The binder covers a surface made mostly of loops, where arginines sit beside an exposed phenylalanine, a proline-rich stretch and open backbone groups. The target is a TrmH family RNA methyltransferase from a Bacteroidota bacterium, and the binder is a three-helix miniprotein of 65 residues. All structures and binding effects described here are computed, not measured.

Target: MRRLLVEELGRLSVEAYRQAPKFPLRLALDHVRSRYNVGSILRSADAFRVEKVYLGGFTPAPPHPEIHRSALGAEESVDWESVADLAGCLSDLKAQGFTLIALEHTTVSRPLWAFDWPAPPWVLVVGNELTGIQDDLLALCQWAVEIPQFGTKHSLNVAVATGIALYEAVRHLQGRKIFS

Starting binder: MSEEEVEIALEILLILYKLYKKNEGDGEIIKKIEELMLKILDILEENLSPEEFKEFIKKFLKANQ

The predicted pose of the binder on its target:
């Protein structure tokens, strides 16, 4: 085996990416605090062709050098939007037929690796690094999923957890070639 | 930071958040308000313990529900 060269990866230009079909999957960030985490999440959203990312409440938005440090230009390809009223935004998406899925440890959360994904389209909701997803947003979500942990910490970094959840979601959509 | 300074910061942040919500869709004004809010949060995070900052975030978010 050998390591592939950069030119063998077949990555899209930003222009080609903007025109490429996206998965019927959106991401909503509920008051994510860290610019580094936002940039890392945008990089994952790019990699998995997430249709749209909502930056809710005080979630910092591009452009910013600290966001660029972790996004590495993904803030230029991903369709993102700042939303002060994330609860209103999510209510509207639900009325349009999106299933809202919280990535959070709750009394009713299901293990991500065994989740029976409903029919798309989906919005995955992730929360503040310290306080999690706000209660009014949790009340809107039809499902909650959690990443099972067997170590010493209560939670994963939000950007890491988001990347794992996006991979799992896209695994189900890509196997059926479901694009929006 | 003193309790008075933290309460003043909370009041300023609540005012900025109300302005932010009022001006949703006005890109240049919204961006300036966002920058100010994030600067205040940066100062608080630098000057409060992690637990104090967590409690501040909870108080701010509750006040906006």
């Amino acid at each position: 085996m050998r390591r592939l060269l950069v030119e063998e990866l077949g990555r899209l230009s930003v222009e080609a990416y903007r025109q490429a079909p996206k998965f019927p999957l959106r991401l909503a960030l509920d008051h994510v605090r860290s610019r580094y985490n936002v940039g890392s999440i945008l990089r994952s959203a790019d990699a998995f062709r997430v249709e749209k990312v909502y930056l809710g409440g005080f979630t910092p938005a591009p452009p910013h050098p600290e966001i660029h440090r972790s996004a590495l230009g993904a803030e230029e390809s991903v369709d993102w939007e700042s939303v002060a009223d994330l609860a209103g935004c999510l209510s509207d998406l639900k009325a349009q037929g999106f299933t809202l899925i919280a990535l959070e440890h709750t009394t009713v959360s299901r293990p991500l690796w065994a989740f029976d994904w409903p029919a798309p389209p989906w919005v995955l909701v992730v929360g503040n690094e310290l306080t999690g997803i706000q209660d009014d947003l949790l009340a809107l979500c039809q499902w909650a999923v959690e990443i099972p942990q067997f170590g010493t910490k209560h939670s994963l970094n939000v950007a890491v957890a988001t990347g794992i959840a996006l991979y799992e979601a896209v695994r189900h959509l890509q196997g059926r070639k479901i694009f929006s | 930071m003193s309790e008075e300074e933290v309460e003043i910061a909370l009041e300023i942040l609540l005012i900025l958040y109300k302005l932010y919500k009022k001006n949703e869709g006005d890109g240049e004004i919204i961006k300036k308000i966002e920058e100010l809010m994030l600067k205040i949060l940066d100062i608080l995070e630098e000057n409060l313990s992690p637990e104090e900052f967590k409690e501040f975030i909870k108080k701010f978010l509750k006040a906006n529900q």

Mutations always refer to the binder. Each design is compared with the reference, the best design up to that point.

## Y17F

Y17F, in the first helix, is predicted to bind more weakly. The tyrosine packs against target G57 and hydrogen bonds to H31 and the A84 backbone. The mutant cannot be placed reliably, but losing the hydroxyl that makes those bonds is a likely cause.

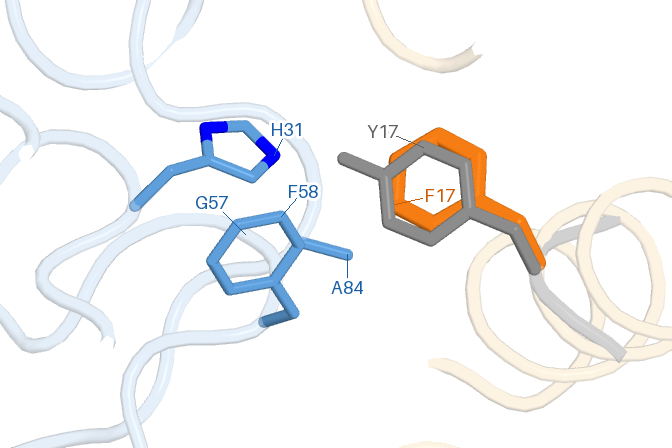
Y17F overlaid on the reference pose near target H31, G57, F58 and A84, with the old side chain gray, the new one orange and target residues blue. Each close-up shows one of several predicted models, with close polar atoms joined by dashes; the description keeps to bonds found in a majority of the models.

## E34I, E45L and K54F

With E34I, E45L and K54F together, predicted affinity falls. In the reference, binder E34 hydrogen bonds to the target's A61 backbone, E45 forms a salt bridge with R33, and K54 rests on L130. The hydrophobic replacements cannot make those polar bonds, though without a dependable pose no single mutation can be blamed.

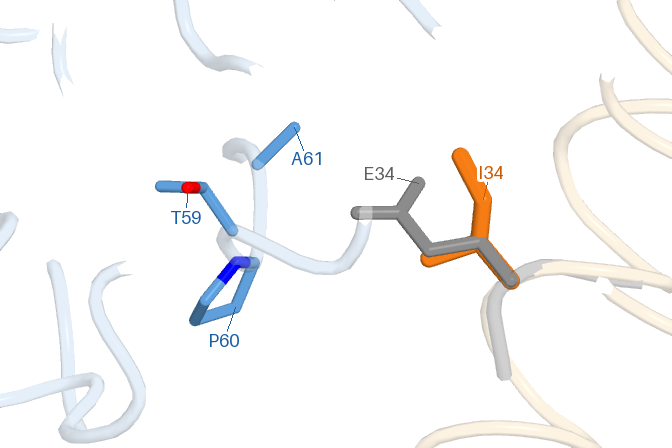
E34I overlaid on the reference pose near target T59, P60 and A61.

## L38N

L38N, in the second helix, raises predicted affinity sharply. Leucine lies against target R35 and P60. Asparagine keeps the P60 contact and hydrogen bonds to R33 and the F58 backbone, suggesting that its small amide satisfies polar groups leucine could only cover. Binder Y20, K31 and E34 also gain contacts. This design becomes the reference.

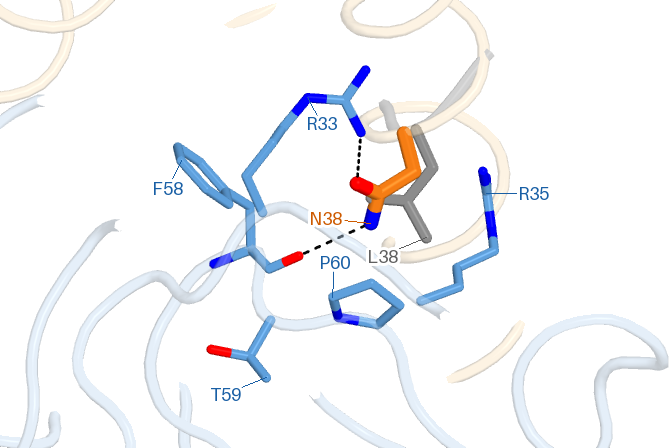
L38N with target R33, R35, F58, T59 and P60.

## L61Q

For L61Q, in the third helix, the predicted effect is strongly negative. Leucine packs against target H31 and Q134, and the mutant has no reliable pose. Although those neighbours are polar, the site seems to need a nonpolar side chain against them.

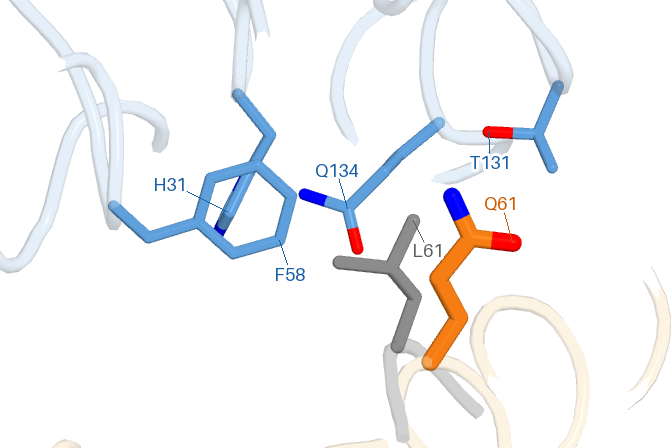
L61Q overlaid on the reference pose near target H31, F58, T131 and Q134.

## Y20K

Y20K sends computed binding far down. Lysine retains tyrosine's hydrogen bond to the target's G57 backbone and its contact with A84, but stops packing on G57. Binder E24, K31 and E34 lose contacts too. Nonpolar coverage of this spot probably matters more than the hydrogen bond.

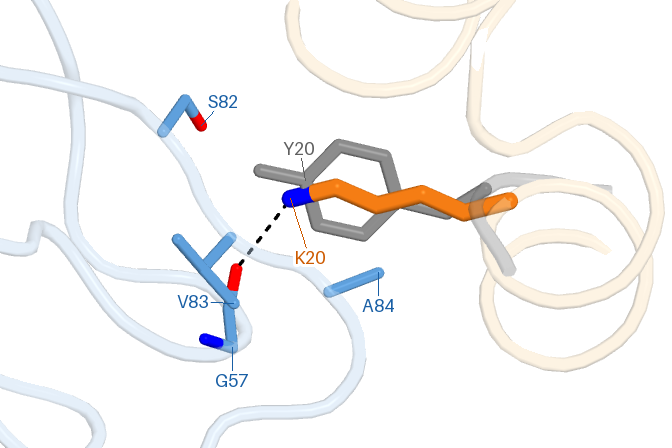
Y20K with target G57, S82, V83 and A84.

## K31Y

K31Y is predicted to bind much more weakly. The binder's lysine hydrogen bonds to the backbone at target A61 and P63. A rigid ring may be unable to reproduce that reach here, but the mutant's placement is too uncertain to tell.

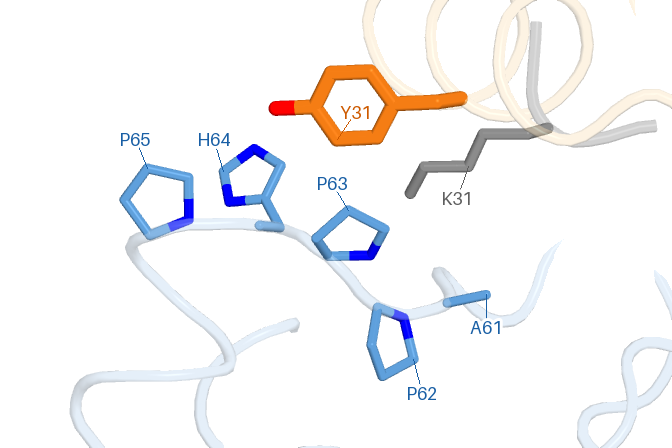
K31Y beside the target loop from A61 to P65.

## L41S

L41S is expected to reduce affinity greatly. Leucine packs against target R33 and F58, while its backbone hydrogen bonds to R33. No trustworthy pose emerges for serine, which has the same backbone but is probably too small and polar to cover the phenyl ring.

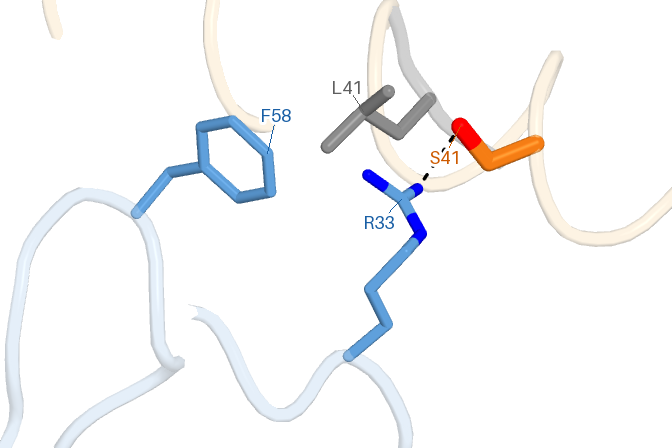
L41S with target R33 and F58.

## I30M

With I30M, computed binding goes up. Isoleucine only grazes target S82, whereas the longer, flexible methionine lies across S82, V83 and A84. That added packing appears to outweigh the loss of binder Y20's hydrogen bond to G57. The mutation joins L38N in the reference.

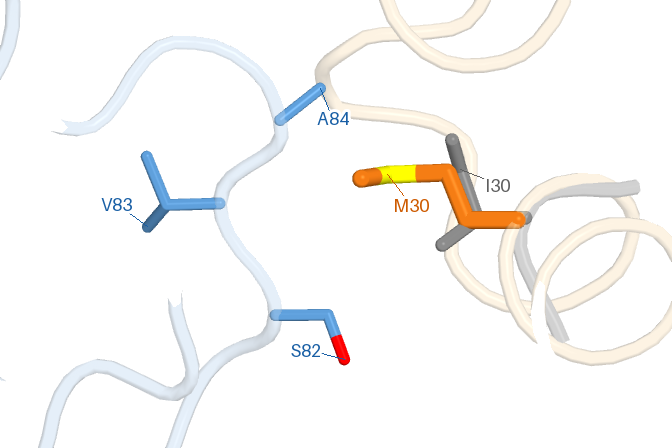
I30M with target S82, V83 and A84.

## E24W, E34F and N38Y

Combining E24W, E34F and N38Y makes predicted affinity fall steeply. The rings all find target surface, and tyrosine still bonds to R33. However, backbone hydrogen bonds disappear: binder E24's to target A84 and D85, E34's to A61, and N38's to F58. Binder M30 also leaves S82 and V83. Added bulk seems a poor trade for these interactions, although the individual effects are unresolved.

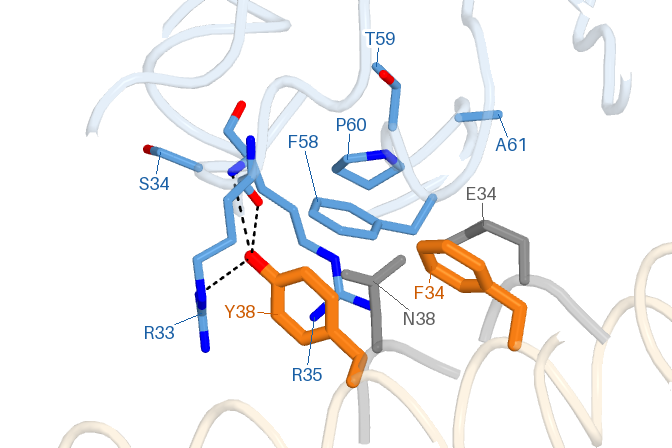
N38Y and E34F with target R33, R35, F58, P60 and A61.

## Y17F, E24S and L41F

The predicted effect of Y17F, E24S and L41F is strongly negative. Binder F17 packs on target H31, G57 and F58 but cannot hydrogen bond to A84. The short S24 lets go of V83, A84 and D85, while F41 keeps the packing on R33 and F58 without the backbone bond. Any of these losses could contribute, as could the reduced packing of binder Y20 and M30.

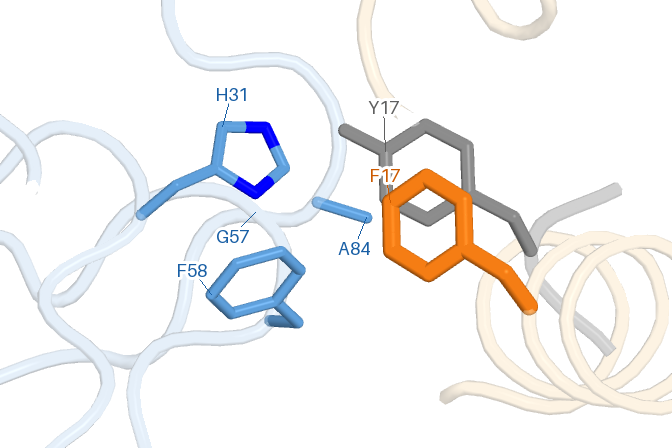
Y17F with target H31, G57, F58 and A84.

## L61Q with M30 present

On the current reference, L61Q again lowers predicted affinity sharply. Leucine's packing on target H31 and Q134 gives way to an uncertain pose, reinforcing the case for a nonpolar residue here.

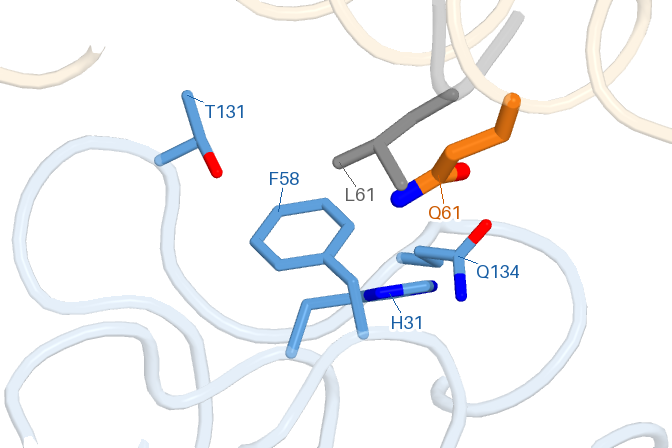
L61Q with target H31, F58, T131 and Q134.

## K31Y with M30 present

K31Y, repeated on this reference, drives computed binding far down. The lysine here packs on target P63 as well as bonding to the A61 and P63 backbone. Tyrosine alone again yields no dependable placement.

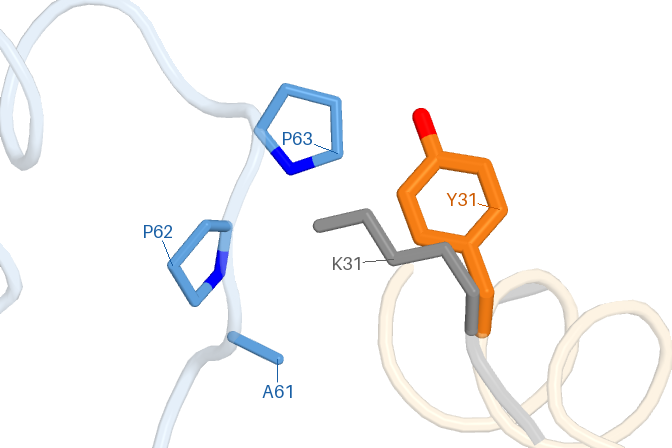
K31Y overlaid on the reference pose near target A61, P62 and P63.

## Y20L, K31Y and E34I

When Y20L, K31Y and E34I are combined, predicted affinity rises. Leucine preserves the packing on target G57 and A84. Tyrosine now lies along A61, P62 and P63 and bonds to the P63 backbone, a plausible fit because aromatic rings pack well on prolines. Isoleucine gives up glutamate's bond to A61 and only brushes the target.

Since K31Y alone fares badly on the same reference, its effect evidently depends on one or both companions. Replacing nearby E34 may make room for the ring, but no design isolates that. All three mutations enter the reference.

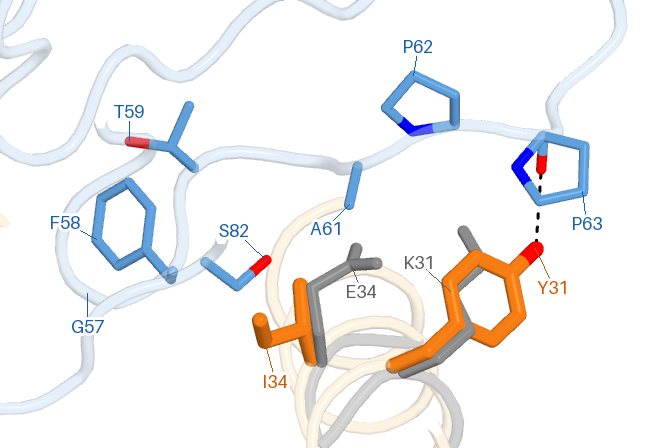
K31Y and E34I with target G57, F58, T59, A61, P62, P63 and S82.

## L20T, E35W and D42E

L20T, E35W and D42E together are expected to reduce affinity. Threonine loses target G57 and scarcely reaches A84, and binder position 35 remains marginal as tryptophan. Binder D42 pairs with both R33 and R35 of the target, but the longer glutamate holds only R35. Binder L41's backbone bond to R33 also goes. The changes at 20 and 42 are both plausible causes.

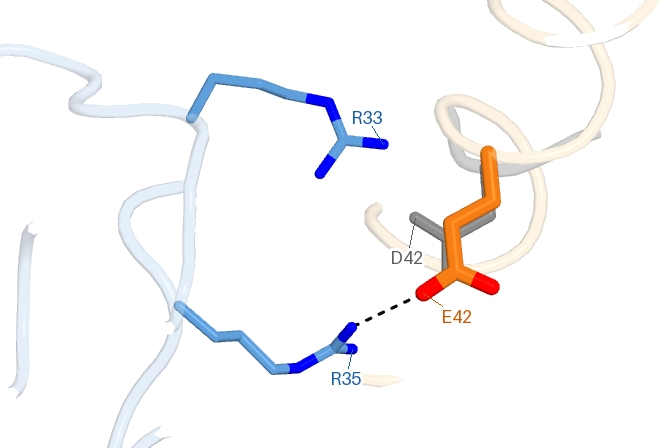
D42E with target R33 and R35.

## F53H

F53H leaves predicted affinity about the same. Phenylalanine packs on target R33 and L130, while histidine just skims L130, and binder Q65 gains a contact with D136. The lost packing may be dispensable or compensated. The reference keeps F53.

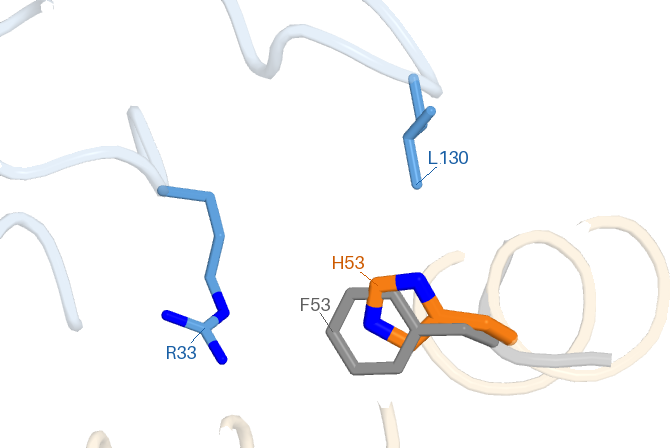
F53H with target R33 and L130.

## I40T

Computed binding is essentially unchanged by I40T. Neither side chain makes a lasting contact with the target, which probably explains the indifference. The reference keeps I40.

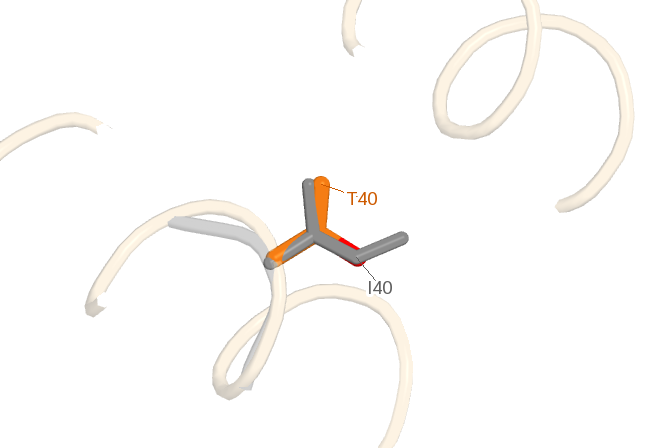
I40T, with no target residue close enough to be drawn.

## What the target favors

The best design carries Y20L, I30M, K31Y, E34I and L38N. It has a confidently modelled interface and is predicted to bind far more tightly than the start.

Final binder: MSEEEVEIALEILLILYKLLKKNEGDGEIMYKIIELMNKILDILEENLSPEEFKEFIKKFLKANQ

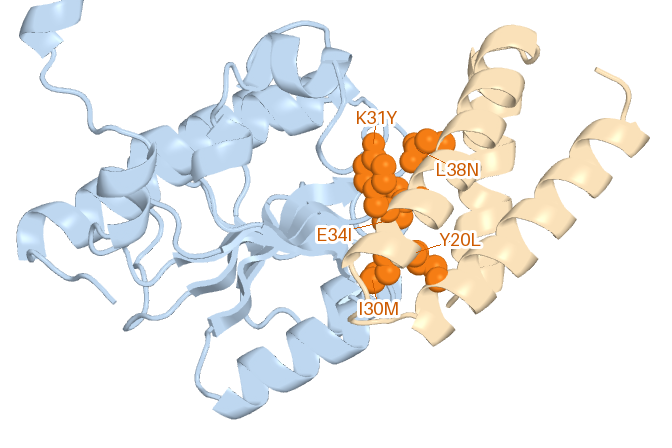
The final complex, with the target pale blue, the binder pale orange and the side chains that differ from the start as orange spheres.

Around target F58, the predictions favor asparagine at binder position 38 to bond with the backbone, and leucine at 41 to cover the ring, alongside binder M37, I57 and F60. They also favor leucine at 61, against target H31 and Q134.

Near target G57 and S82 to D85, the preferred binder residues are tyrosine at 17 for its hydroxyl, leucine or tyrosine at 20 for packing, and methionine at 30 for reach. Binder E24 supplies backbone hydrogen bonds there, and D42 and E45 pair with the target's arginines, though these acids are changed only in combinations. Tyrosine at 31 suits the target's proline loop only in the design that also has L20 and I34.

The predictions argue against serine at 41, glutamine at 61, lysine at 20, phenylalanine at 17, and bulky rings introduced together at 24, 34 and 38. Positions 40 and 53 each tolerate the polar replacement tried.